Our target was the ferrous iron transporter FeoA-like domain-containing protein from Spiroplasma.

Target sequence: MLGKEYCGKKVTVVRINPLIENEFLHKIHQIGIYPQQEIEVIKYQNKILHIKVNNIEYAINIDQAKYIEVRYVVS

Starting antibody Fv, numbered sequentially along each chain: VH: QVQLQQSGAELVKPGASVKISCKASGVSLTGEAINWVKQRPGKGLEWIGQIYPGYDYANYNGKFKGKATLTADKSSSTAYMQLSSLSSEDSAVYFCARTLDIGPSLAMSYWGQGTSVTVSS VL: DIQMTQTTSSLSASLGDRVTISCRASQDIGNYLNWYQQKPDGTVKLLIYYASNLQSGVPSRFSGSGSGTDYSLTISNLEQEDIATYFCQQDVGLPYTFGGGTKLEIK

This is the structural model for those sequences.
């Protein structure tokens, strides 16, 4: 699950949890989060996870980030 | 129990198109990928691409861009692969295969029975 | 693309033997390595995922090992039903790629 343990790391989206709220699913699709998308996790502050997708920085709530299943990028 | 049932063998002429189906049963299509794999006689396995039916989202092996088109119908739990402009190099057995609930792994947990496509001149 | 190499294309062994099938990746794949079995009738099933995890319903005589670029499938106590071709496959990068396969025959 996408979370604070990945701060300073890059991850790849494995799947999106099907219990995700439709409103949030729409939002993450708009910023380019789909299966196989790479996400750079920048920092965690005040229940907000700061991420970078296609070189653009976004902020998402940590409780919502749990619906994005990820794994470490192998470099 | 999860089953993937593919459509039957196809005998087609060069230049034609064919559409292979892959029907899932025993679990609904959700955020998991349906993969497609080619096997020519005496050759290894080649990954063609994958579709995530829940998002209408596909990834392709560059070798098969323009050759293969992946689609899905969530209401019938069926994935499709269309092969266009068929030539003798497209004669093969084609598999669909599904990833299912194995943690961070994207391994293809369940495989269809394969569909033989023969392109005759 | 990540190349997967199985240098042994065929292997002959006796019932009850222990055999090891090797697979090498062209770069570090971080244990994102899967093993598949294709029976002579053409049916394919997953044996091992994430280098060493046994898929549900697969006999415990199958095991996987390795890391980095070098991986192995071990079959202990060979049985007649183990006649098949075995493929490794990486799922770390697109396109996913397979090894050339190792055909196992029982003498």
């Amino acid at each position: 699950m996408l979370g604070k343990e990945y701060c300073g790391k890059k991850v790849t989206v494995v799947r999106i949890n099907p219990l995700i709220e439709n409103e949030f699913l729409h939002k993450i699709h708009q910023i380019g989060i789909y299966p196989q998308q790479e996400i750079e996790v920048i920092k965690y502050q005040n229940k907000i996870l700061h991420i970078k997708v296609n070189n653009i920085e976004y902020a998402i709530n940590i409780d919502q980030a749990k619906y994005i299943e990820v794994r470490y990028v192998v470099s | 129990q999860v089953q993937l049932q593919q459509s039957g063998a196809e005998l087609v002429k060069p230049g034609a198109s064919v559409k292979i189906s892959c029907k899932a049963s025993g679990v609904s299509l959700t955020g998991e990928a349906i993969n497609w794999v080619k096997q020519r006689p005496g050759k290894g396995l080649e990954w063609i691409g994958q579709i995530y039916p829940g998002y209408d989202y596909a990834n392709y092996n560059g070798k098969f861009k323009g050759k293969a088109t992946l689609t899905a119908d969530k209401s019938s739990s069926t994935a499709y692969m269309q092969l266009s402009s068929l030539s003798s190099e497209d004669s093969a057995v084609y598999f669909c295969a599904r990833t299912l609930d194995i943690g961070p792994s994207l391994a293809m947990s369940y495989w269809g029975q394969g569909t033989s496509v023969t392109v005759s001149s | 693309d990540i190349q997967m190499t199985q240098t042994t294309s065929s292997l002959s062994a006796s019932l009850g033997d222990r055999v090891t099938i090797s697979c090498r990746a062209s770069q570090d794949i971080g244990n994102y390595l899967n093993w598949y079995q294709q029976k002579p009738d053409g049916t394919v099933k997953l044996l091992i995922y994430y280098a060493s995890n046994l898929q549900s319903g697969v006999p415990s005589r199958f095991s996987g090992s390795g890391s980095g670029t070098d991986y192995s499938l071990t079959i202990s106590n060979l049985e007649q039903e183990d006649i098949a071709t075995y493929f490794c496959q990486q799922d770390v990068g697109l396109p996913y790629t397979f090894g050339g396969g190792t055909k196992l025959e029982i003498k």

Every structure and effect you will meet here is a computed prediction, plausible but never measured.

## Step 1

For light-chain V92E/L94S, predicted binding was lower. V92 had rested against target V74, and L94 against target Q36. The variant could not be placed reliably, but trading these greasy side chains for polar ones may have cost packing. The starting design remained the incumbent.

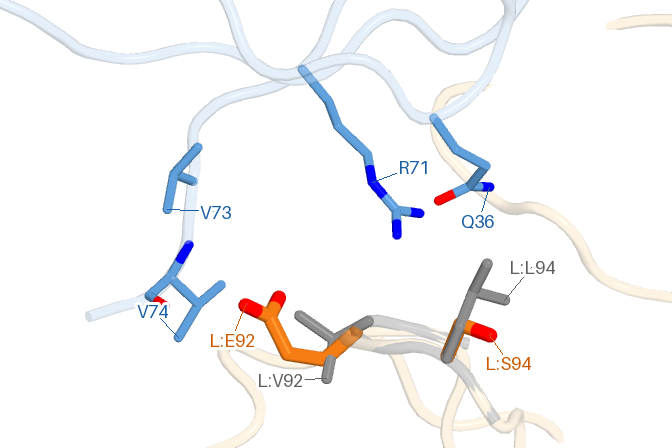
Light-chain V92E/L94S overlaid on the earlier pose near target Q36 and V74, with old side chains gray, new ones orange and target residues blue. The close-ups each come from a single predicted structure, whose polar contacts are dashed; the discussion ignores those that don't recur across predictions.

## Step 2

The thing to know about heavy-chain Y57H/light-chain Y96W is that it strengthened the predicted interaction. The smaller histidine kept target Y34 but let go of P35. Tryptophan replaced a hydrogen bond to target Q36 with packing, perhaps helped by its broader ring. We couldn't divide the credit, and both mutations entered the incumbent.

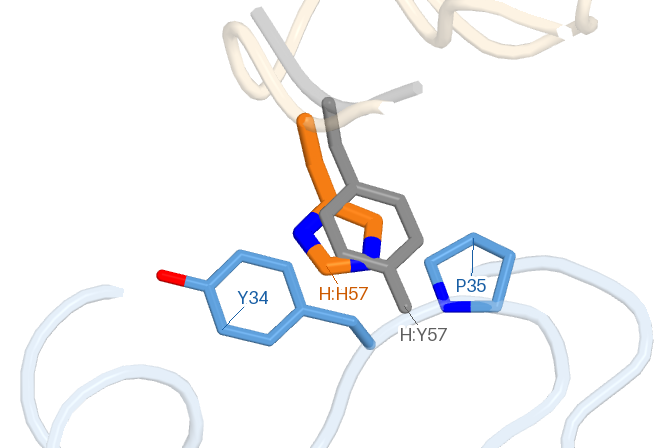
Heavy-chain Y57H beside target Y34 and P35.

## Step 3

The heavy-chain L100Q/light-chain Y32D variant was predicted to bind less strongly. Glutamine preserved the backbone hydrogen bond to target R15. Aspartate formed a salt bridge with target R71, but the tyrosine's packing on R71 and V74 disappeared, as did light-chain W96's on target Q36. The new charge pair apparently couldn't compensate.

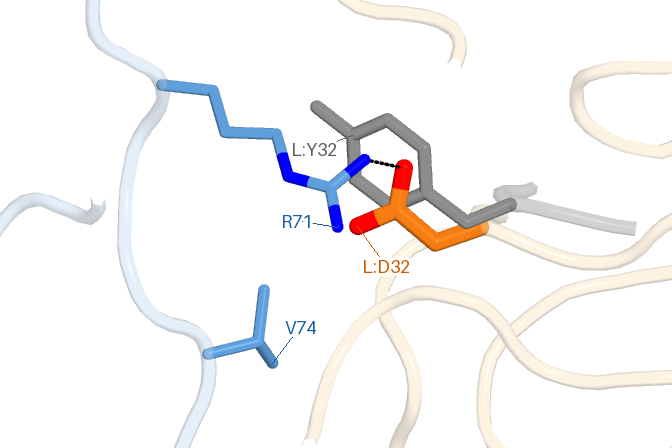
Light-chain Y32D with target R71 and V74.

## Step 4

Light-chain Y32D/L94I was worth a look, because it greatly impaired predicted binding. No trustworthy pose emerged. Once again the ring against target R71 and V74 was gone, and now the leucine against target Q36 had become a differently branched isomer. Either could have mattered.

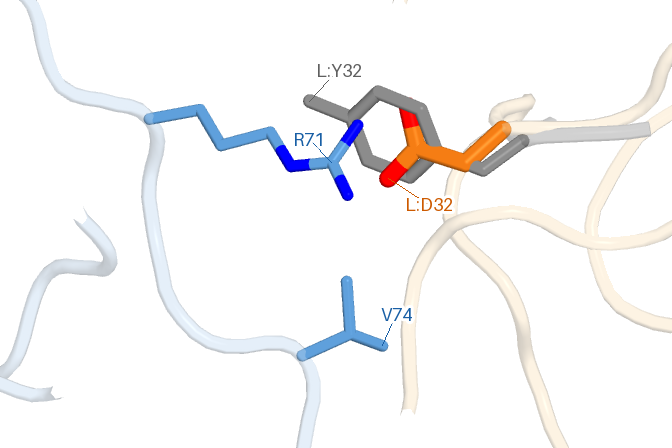
Light-chain Y32D near target R71 and V74.

## Step 5

With heavy-chain D101R/L106W installed, we had an inferior predicted binder. Tryptophan spread from target V14 onto T12, V13, Q36 and R71, and heavy-chain Y52 gained a hydrogen bond to target Q36. Arginine packed on target V14 and R15 and formed a salt bridge with E69.

But it also brought positive charge close to R15, which the aspartate had only grazed. Heavy-chain L100 and G103 lost their backbone hydrogen bonds to that residue, and heavy-chain Y55 left target H29. Those losses may have outweighed the added packing.

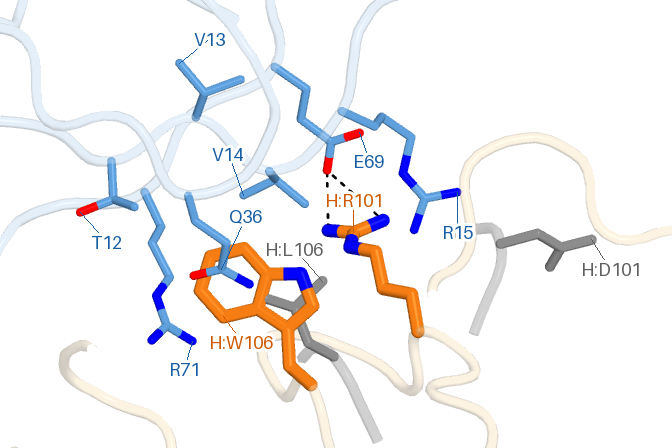
Heavy-chain D101R/L106W among target V14, R15, Q36, E69 and R71.

## Step 6

For heavy-chain Y52V/L106S, predicted binding was much lower, and the pose was uncertain. Y52 had lain against target P35, and L106 against target V14. Aromatic rings stack well on proline, and shrinking both side chains plausibly left gaps.

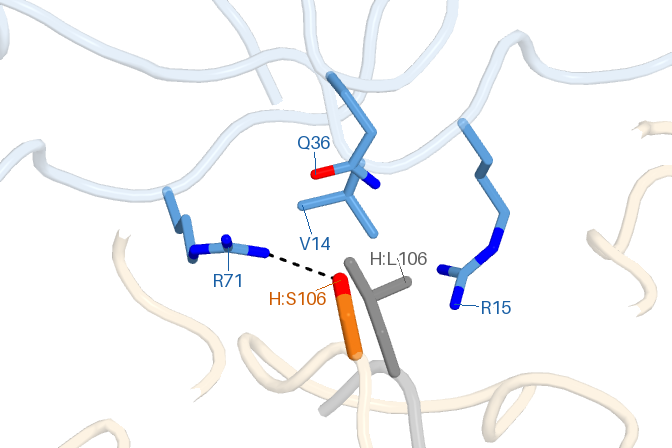
Heavy-chain L106S near target V14, R15, Q36 and R71.

## Step 7

Heavy-chain E32D/N59G sharply weakened the predicted interaction, leaving no dependable pose. E32 had formed a salt bridge with target R15 in the starting design but had no steady contact in the incumbent. N59 only brushed target P35 and Q36. These contacts didn't explain so large a drop.

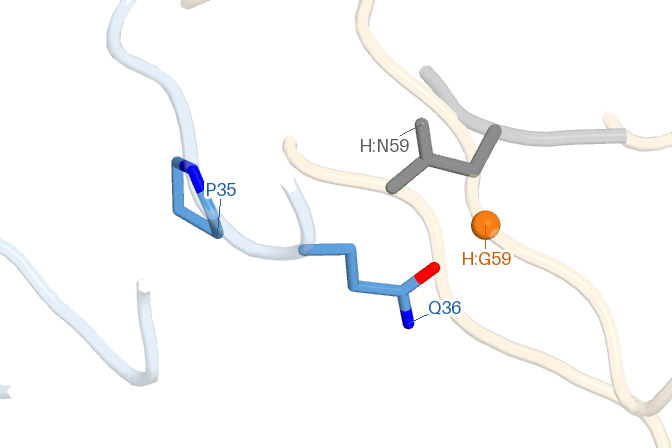
Heavy-chain N59G beside target P35 and Q36.

## Step 8

The heavy-chain D101G/G103A variant probably bound less strongly, by the prediction. G101 gained a backbone hydrogen bond to target R15, and heavy-chain P104 packed on target R71. However, heavy-chain positions 100 and 103 lost their bonds to R15, with A103 just skimming target E69. Moving the flexible glycine may have reshaped CDR-H3.

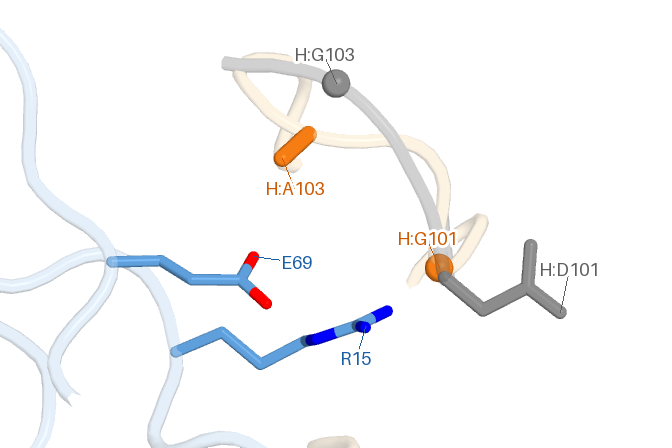
Heavy-chain D101G/G103A with target R15 and E69.

## Step 9

Heavy-chain E32D/light-chain V92Y deserved a look, because it severely impaired predicted binding. The variant had no clear placement. Tyrosine may have been too bulky where valine met target V74, though E32D had now appeared twice in a large drop and could have been responsible.

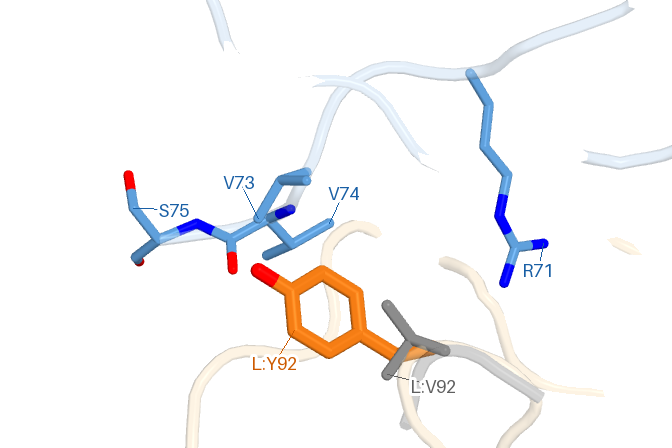
Light-chain V92Y overlaid on the earlier pose near target R71, V73, V74 and S75.

## Step 10

With heavy-chain L100F/light-chain D91I installed, the design was a far inferior predicted binder, without a settled pose. L100's backbone had bonded to target R15, while D91 had held target R71 through a backbone hydrogen bond and a salt bridge. Isoleucine cannot supply that charge, a likely cost, although the bulkier phenylalanine may have contributed.

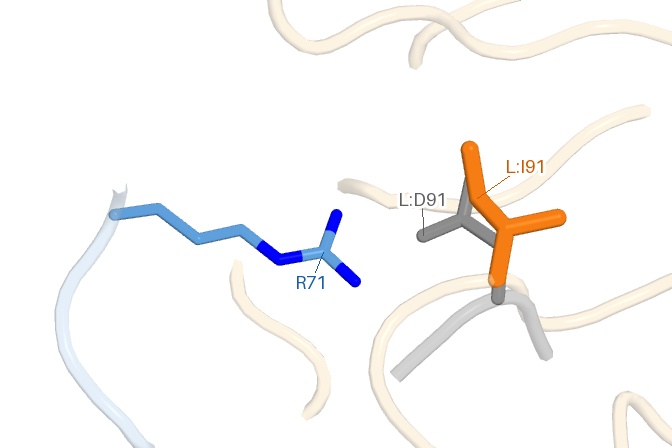
Light-chain D91I beside target R71.

## Step 11

For heavy-chain I102T/G103D, predicted binding was lower and the geometry unresolved. I102 had made only glancing contact with target R15, whereas G103 had bonded to it through the backbone. As with alanine earlier, a side chain at 103 may have disfavored the loop shape that bond needed.

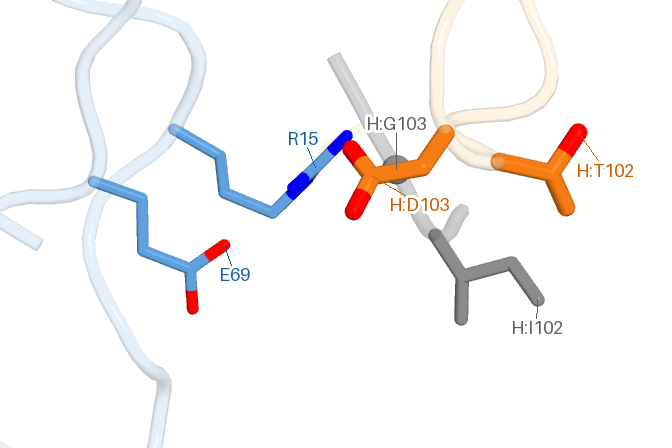
Heavy-chain I102T/G103D near target R15 and E69.

## Step 12

Heavy-chain Y52W/H57L greatly weakened the predicted interaction. Y52 and H57 had packed against target P35 and Y34, respectively. Without a credible new pose, we could only suspect that this patch was sensitive to ring shape, since position 52 had now fared badly in both a smaller and a larger form.

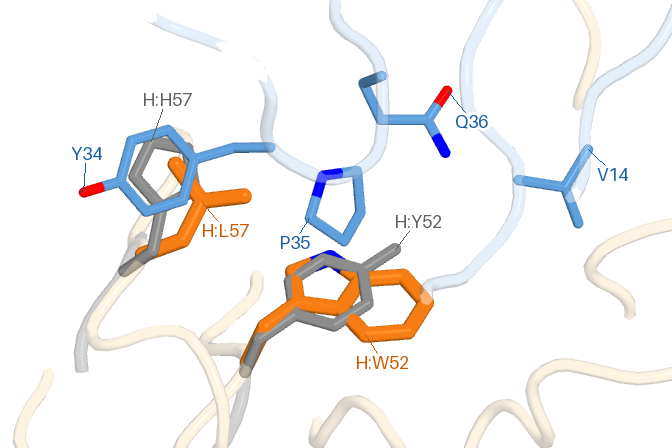
Heavy-chain Y52W/H57L overlaid on the earlier pose near target Y34, P35 and Q36.

## Step 13

The heavy-chain P104D/L106R variant was predicted to bind more strongly. Aspartate kept proline's backbone hydrogen bond to target R71 and added packing on V14 and R71. Arginine exchanged leucine's packing on target V14 for a hydrogen bond to its backbone, and lay against Q36.

That long side chain with a polar tip may have suited the site, despite the like charge of target R15 nearby and the loss of heavy-chain L100's bond to it. The pair joined the incumbent.

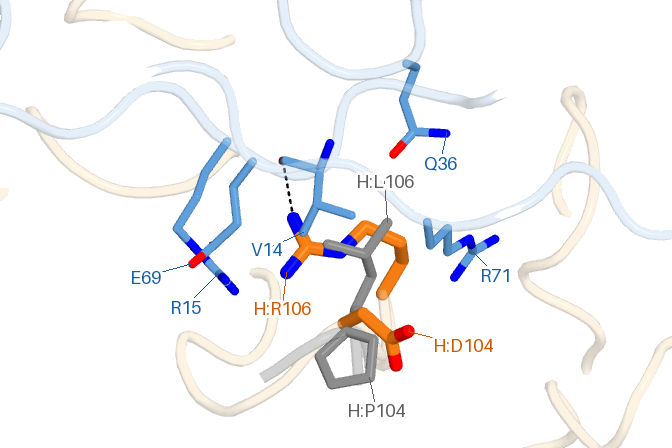
Heavy-chain P104D/L106R among target V14, R15, Q36 and R71.

## Step 14

Heavy-chain L29F/L100T merited a look, because it improved predicted binding. Position 29 had no steady target contact before or after, and position 100 still only grazed target R15. The contacts offered no explanation, but we carried both mutations forward.

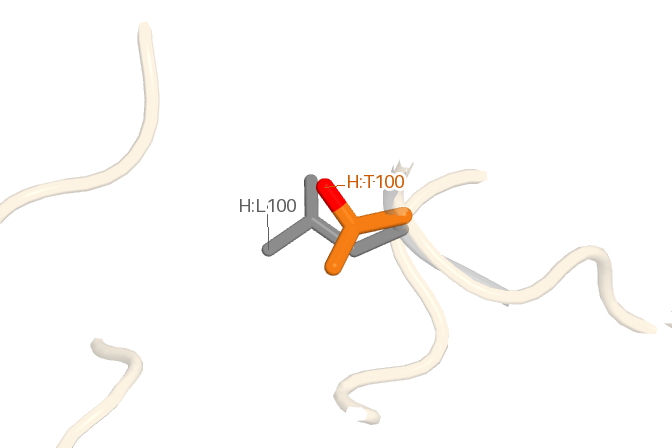
Heavy-chain L100T, with no target residue close enough to be drawn.

## Step 15

With light-chain N31K/D91E installed, we had a much poorer predicted binder. Position 31 still made no lasting contact, and glutamate retained both the backbone bond and the salt bridge to target R71.

The changes appeared across the interface. Heavy-chain D101 replaced E32 as target R15's salt-bridge partner, heavy-chain G103 lost its bond to R15, and heavy-chain Y55 left target H29. The longer acid may have shifted the fit, though we couldn't rule out the lysine.

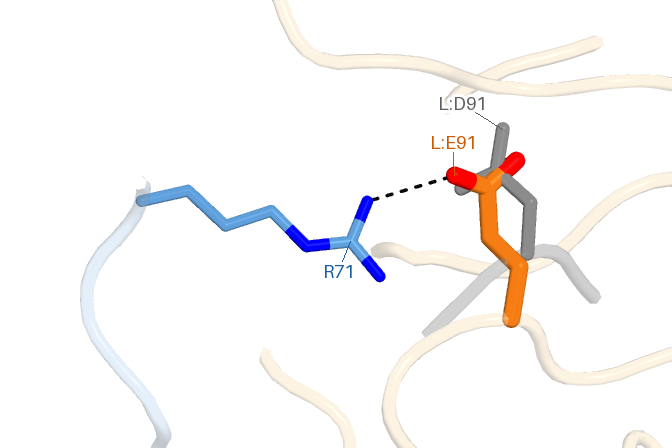
Light-chain D91E beside target R71.

## What the predictions favored

The best design came from step 14, carrying heavy-chain L29F/Y57H/L100T/P104D/L106R and light-chain Y96W. Its predicted binding was far better than the start's, with moderate confidence in the interface.

Final sequence: VH: QVQLQQSGAELVKPGASVKISCKASGVSFTGEAINWVKQRPGKGLEWIGQIYPGYDHANYNGKFKGKATLTADKSSSTAYMQLSSLSSEDSAVYFCARTTDIGDSRAMSYWGQGTSVTVSS VL: DIQMTQTTSSLSASLGDRVTISCRASQDIGNYLNWYQQKPDGTVKLLIYYASNLQSGVPSRFSGSGSGTDYSLTISNLEQEDIATYFCQQDVGLPWTFGGGTKLEIK

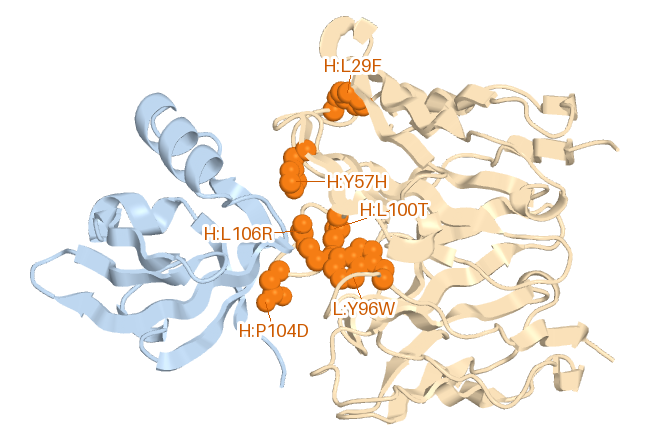
The final complex, with the target pale blue, the binder pale orange and side chains differing from the start as orange spheres.

Around target I16, H29, Y34 and P35, the predictions favored rings: heavy-chain Y52, Y55 and H57, with Y55 also bonding to the I16 backbone. Target R15 was held by an acid, heavy-chain E32, and the backbone of heavy-chain G103. Target R71 took a short acid at light-chain 91, a ring at light-chain 32, and packing and a backbone bond from heavy-chain D104.

Target V74 sat against light-chain D28, Y32 and V92. Target Q36 was covered by the hydrophobic light-chain L94 and W96 and by heavy-chain R106, which also reached the target V14 backbone.

Because mutations came in pairs, the warnings were tentative. The predictions argued against shortening heavy-chain E32, resizing heavy-chain Y52, adding a side chain to heavy-chain G103, or replacing light-chain Y32, D91, V92 or L94. They also cautioned against buying a new salt bridge or extra bulk at the expense of the established packing and backbone bonds.